Student: The target is a nucleotidyltransferase domain-containing protein from a Deltaproteobacteria bacterium.

Target sequence: MRHIISLSSVKAIYLNREELLEELKKACEDALKKFPTIREILLFGSLARGEETGLSDIDLFIVAENLPDNPFERIKPYFDFFADRLKIGIDIIVVNPSEKENFKELLKNSLPLIVRSKEV

Starting nanobody: QVQLVESGGGLVQAGGSLRLSCAASGRTSSINLMGWFRQAPGKERESVAAIQPRTGFAHYADSVKGRFTISRDNSKNTVYLQMNSLKPEDTAVYYCAALVYFFGGGGSYEIYWGQGTQVTVSS

Tutor: The structures and binding effects here are model predictions, so experiments might show something different.

Student: Numbering sequentially along each chain, with the starting nanobody as the reference, what does L33K/F57N do?

Tutor: This variant ranks far worse, and no reliable binding pose emerges. In the reference, L33 in CDR1 rests against the target's P71 and F72, while F57 in CDR2 lies on the target's I93, F103 and L106. Both changes put polar groups against nonpolar surfaces, so either could be responsible.

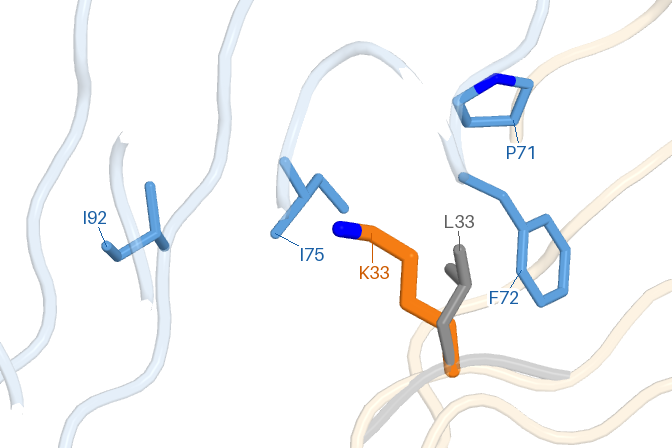
L33K in the variant overlaid on the earlier pose, near target P71, F72, I75 and I92, with the old side chain gray, the new one orange and target residues blue. Each close-up shows one of several predicted models, with close polar atoms joined by dashes; only those that persist from model to model count as bonds in the text.

Student: What about R54G/A97S?

Tutor: It ranks worse. R54 in CDR2 forms salt bridges with the target's D57, D59 and D91, whereas glycine only grazes D91. In CDR3, serine keeps alanine's contact with target F72. The pose shifts, and binder N32 loses its hydrogen bond to D91. The missing positive charge is a plausible cause, though the two changes aren't separated.

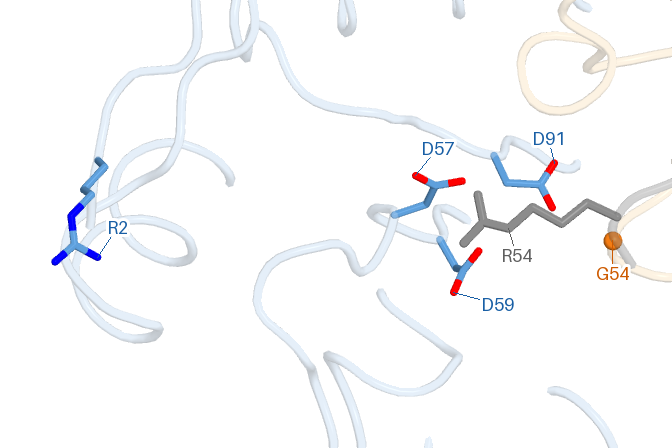
R54G beside target R2, D57, D59 and D91.

Student: How does L33F fare?

Tutor: It is expected to be a weaker binder. Phenylalanine keeps leucine's contacts with target P71 and F72 and also reaches I75, so a contact tally doesn't explain the result. Perhaps the rigid ring fits less comfortably.

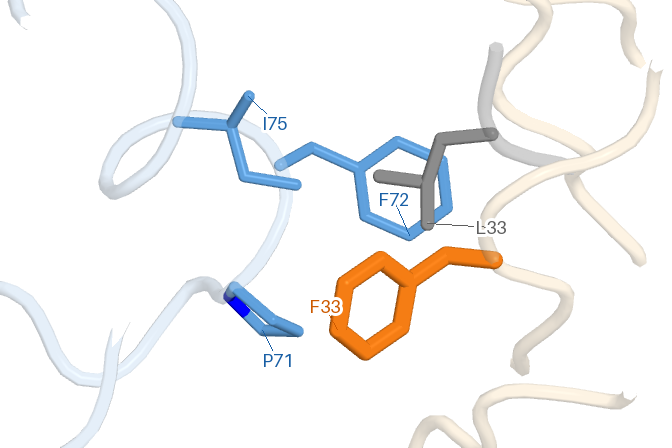
L33F with target P71, F72 and I75.

Student: And L33K by itself?

Tutor: That ranks far worse, with no dependable pose. Lysine alone is therefore enough to upset the predicted complex, probably because covering target P71 and F72 would take its charge away from water without supplying an acidic partner.

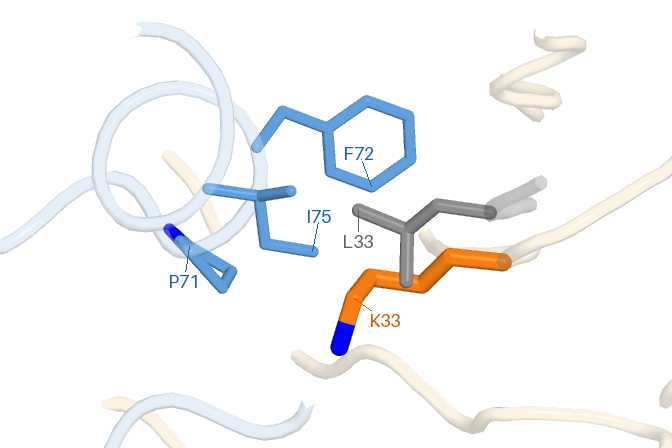
L33K near target P71, F72 and I75.

Student: What happens with G105I in CDR3?

Tutor: This variant is expected to be a stronger binder and becomes the reference. Neither glycine nor isoleucine touches the target consistently here, but the pose shifts. Binder F57 now meets target E99 and N102, and binder Y101 gains a hydrogen bond to D91. Isoleucine allows fewer backbone shapes than glycine, so it may act indirectly by shaping the loop.

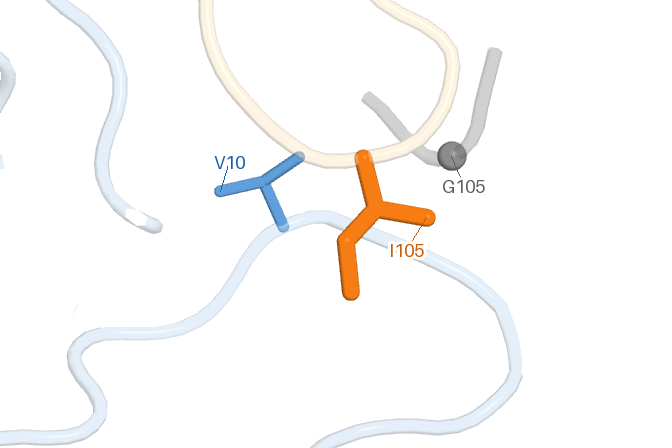
G105I near target V10, with the old binder overlaid on the new pose.

Student: With I105 in place, how does R54M/Y109E compare?

Tutor: It ranks far worse. Methionine still touches target D91 but cannot make arginine's salt bridges to D59 and D91. In CDR3, Y109 lies along the target's I75, K76 and F79 and hydrogen bonds to the backbone of F72. E109 keeps the F79 contact and bonds through its backbone to K76 and D80 in a shifted pose, but brings a negative charge close to D80. Both lost attraction and new repulsion could contribute.

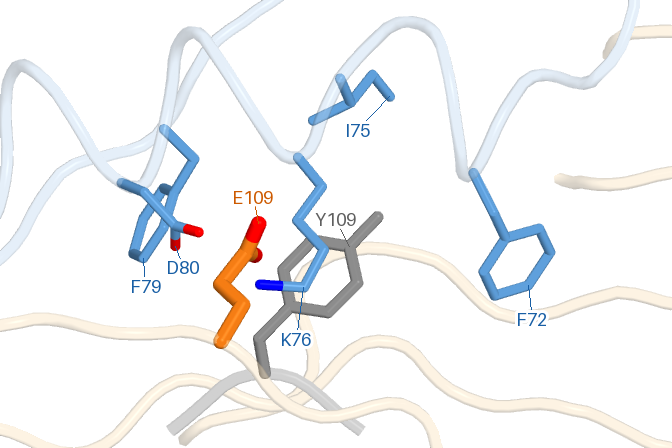
Y109E with target F72, I75, K76, F79 and D80.

Student: Where does F57S/I105V land?

Tutor: Far worse than the reference in the ranking. The binder's F57 spans target E99, N102 and F103, and serine retains only the last. Valine, like isoleucine, has no consistent target contact at 105. Elsewhere, binder Y101 loses its bond to D91, and the binder's own F103, in CDR3, leaves target F79 and F82. This pair alone can't tell us which change matters.

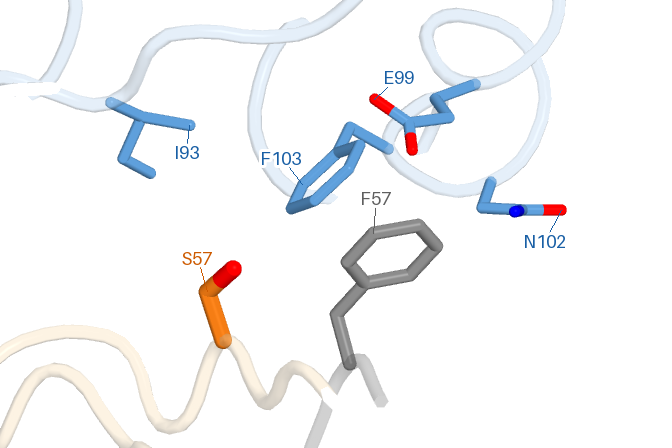
F57S with target I93, E99, N102 and F103.

Student: What does L33Y give?

Tutor: A variant expected to be a weaker binder. Tyrosine keeps target F72 and reaches I75 but gives up P71, while binder F103 loses touch with target F82. Taken with phenylalanine, this suggests that an aromatic ring suits the spot less well than leucine.

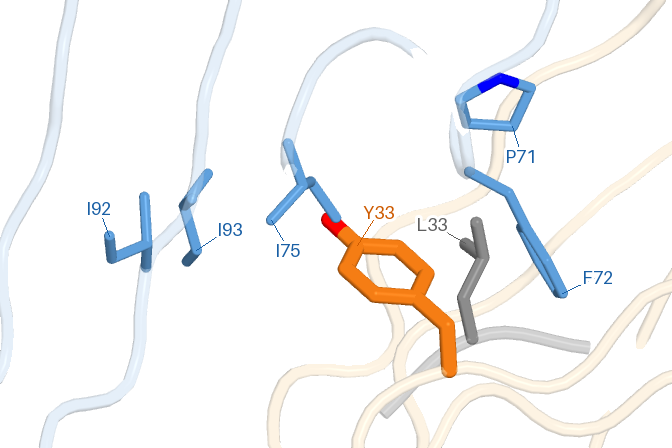
L33Y among target P71, F72, I75, I92 and I93.

Student: And F57S/I105G?

Tutor: The variant ranks far worse and has no trustworthy pose. It removes the ring that lies on target E99, N102 and F103 and also undoes the earlier gain at 105. Serine at 57 still gives a pose alongside valine, so a more flexible CDR3 may compound the lost packing.

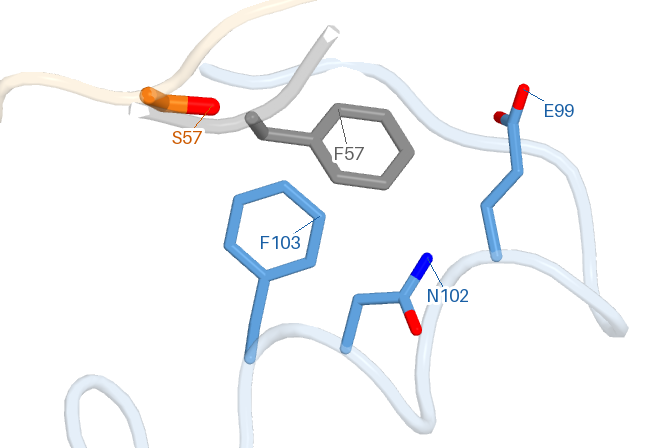
F57S near target E99, N102 and F103.

Student: How about L33I/F103Y on the binder?

Tutor: This one also ranks far worse. Isoleucine keeps target P71 and F72 and adds I75. The bigger rearrangement is at binder 103, where phenylalanine touches target F79, F82, A83, G89, I90 and I92. Tyrosine keeps only G89 and I90 and picks up D57. Binder Y101 and Y109 also lose their hydrogen bonds to D91 and F72, respectively. The added hydroxyl may be unwelcome in that nonpolar patch, but isoleucine's different branching could matter too.

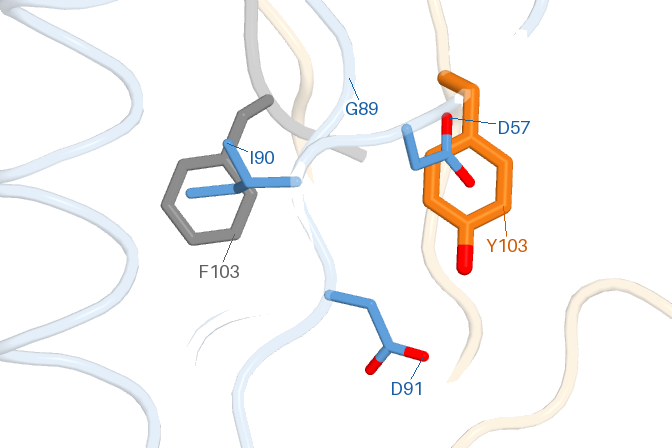
F103Y with target D57, G89, I90 and D91, the old binder overlaid on the new pose.

Student: What does F57S do alone?

Tutor: It ranks far worse, even with I105 retained. Serine again touches target F103 but not E99 or N102, and binder F103 loses target F82 and A83. Binder Q52 gains a hydrogen bond to the backbone of target I92, while Y101 loses one. The large ring at 57 seems to supply packing that a small polar group cannot, and may help seat the rest of the binder.

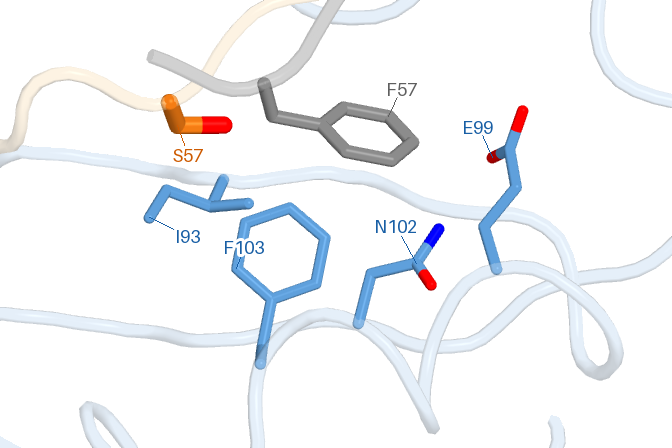
F57S beside target I93, E99, N102 and F103.

Student: What is the outcome of T55N/Y109G?

Tutor: It is expected to be a stronger binder, so both changes enter the reference. In CDR2, T55 touches target F103 and L106, whereas N55 hydrogen bonds to D91 and rests on I93. Glycine at 109 gives up tyrosine's packing and its bond to F72, but its backbone bonds to target K76 and D80.

The pose shifts too, with binder Q52 bonding to D91, N32 meeting F79 and L33 reaching I75, while F57 leaves E99 and N102. The amide suits an aspartate partner, and glycine may let the loop settle closer, but neither change can take the credit alone.

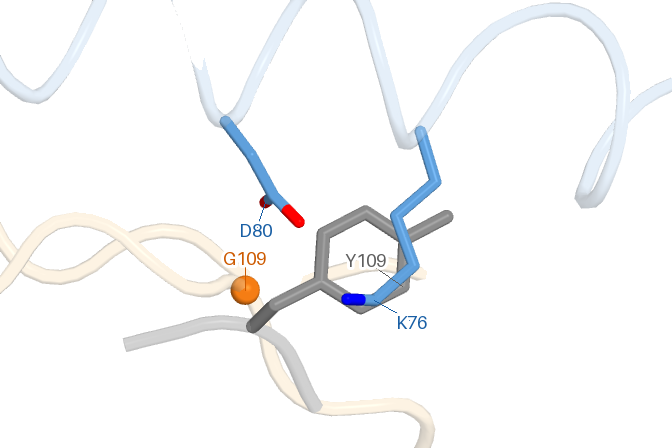
Y109G with target K76 and D80, the old binder overlaid on the new pose.

Student: From that reference, what about N32S/G104V?

Tutor: It ranks better and takes over as the reference. In CDR1, serine keeps the contact with target F79 but loses asparagine's hydrogen bond to the backbone of I90. In CDR3, G104 only brushes target K87, whereas valine sits against V10. Binder S108 also gains a hydrogen bond to D80. The new nonpolar contact is a reasonable explanation, though serine may contribute.

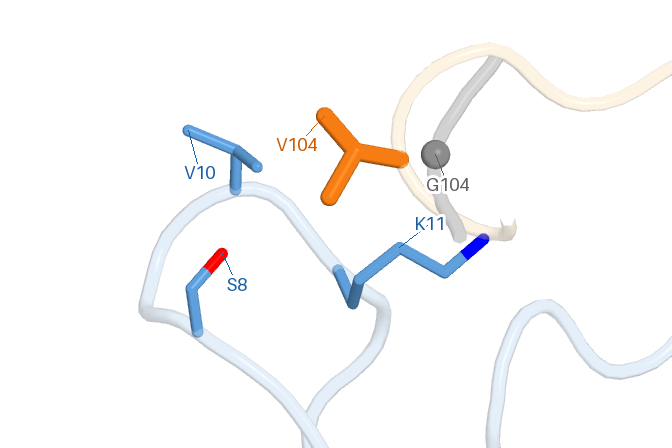
G104V near target S8, V10 and K11.

Student: How does Y101L do?

Tutor: It is expected to be a much weaker binder. In this reference, Y101 lies against target F79, D80 and A83, with hydrogen bonds to D80 and the backbone of K76. Leucine touches F79 and G89 and makes none of those bonds. Binder Q52 and N55 also lose their bonds to D91. Tyrosine's combination of ring and hydroxyl appears to suit this partly polar surface and help position the other loops.

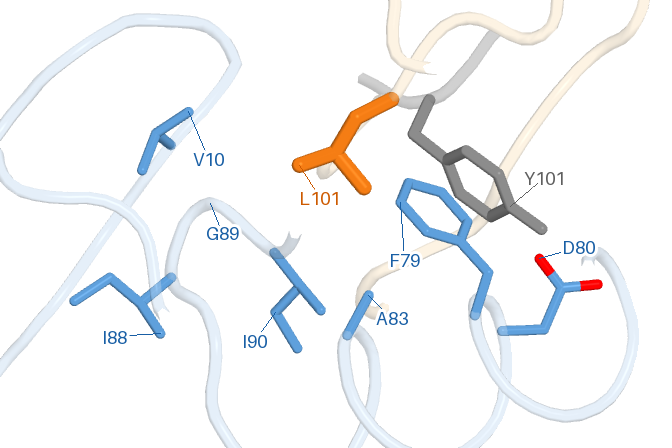
Y101L with target V10, F79, D80, A83, I88, G89 and I90.

Student: And G109K?

Tutor: It ranks far worse. Lysine forms salt bridges with target D80 and D84, but glycine's backbone bonds to K76 and D80 disappear. The pose shifts, taking binder L33 and A50 off P71 and framework F37 off N70, while S47 and A50 meet F72. The charge pairs apparently fail to make up for disturbing the wider fit.

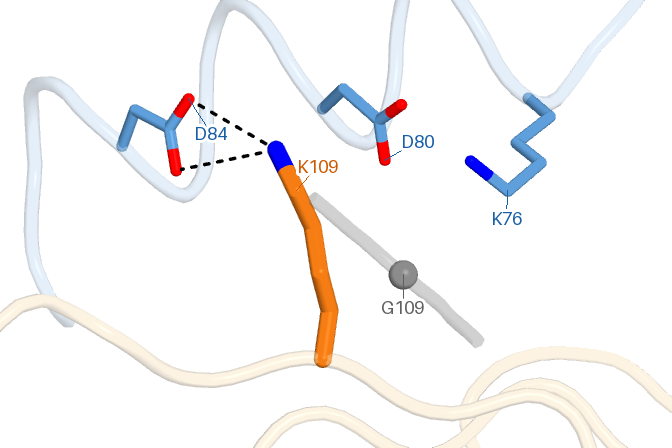
G109K with target K76, D80 and D84.

Student: What comes of N55T/L99I?

Tutor: A far worse ranking. Threonine still touches target D91 but loses asparagine's hydrogen bond to it and the contact with I93. In CDR3, isoleucine touches target F72 and K76 just as leucine does. Binder Q52 also loses its D91 bond, L33 leaves P71, and binder D62 comes near the like-charged target D69. Weaker bonding around D91 may be the cause, though altered branching at 99 can't be excluded.

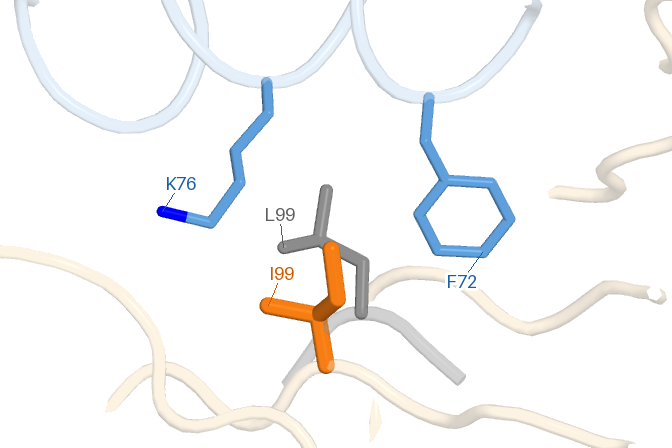
L99I with target F72 and K76.

Student: Which design is best overall?

Tutor: The one carrying N32S/T55N/G104V/G105I/Y109G. It ranks far better than the start, and its interface is predicted with confidence.

Its sequence is: QVQLVESGGGLVQAGGSLRLSCAASGRTSSISLMGWFRQAPGKERESVAAIQPRNGFAHYADSVKGRFTISRDNSKNTVYLQMNSLKPEDTAVYYCAALVYFFVIGGSGEIYWGQGTQVTVSS

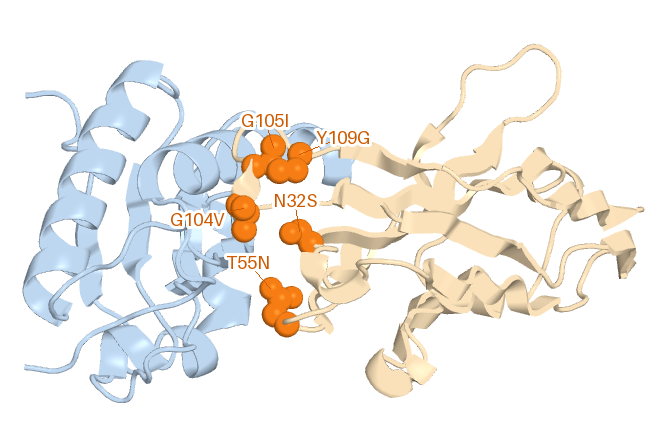
The whole final complex, with the target pale blue, the binder pale orange and side chains that differ from the start as orange spheres.

Student: So what does this target want from a binder?

Tutor: The predictions favor well-fitting nonpolar side chains over the target's P71, F72 and I75. Leucine at binder 33 does this best among those tried, with F37, A97, L99 and I111 also surrounding F72. They favor phenylalanine at 57 against target I93 and F103. The best design also keeps phenylalanine at 103 against target A83 and I88 to I90, and adds valine at 104 against V10, though neither is tested alone.

Around the target's acidic D57 and D91, they favor a positive charge and hydrogen bond donors, supplied by R54, Q52 and N55, with the evidence for 54 and 55 coming from paired changes. Along the helix bearing K76, F79 and D80, they favor tyrosine at 101 and glycine at 109, where the backbone does the bonding. Isoleucine at 105 seems to help without steadily touching the target.

The predictions argue against lysine or aromatic rings at 33, serine at 57, leucine at 101 and lysine at 109, and more tentatively against glutamate at 109, tyrosine at 103 or losing the charge at 54. They favor an added contact or salt bridge only when the rest of the interface still fits.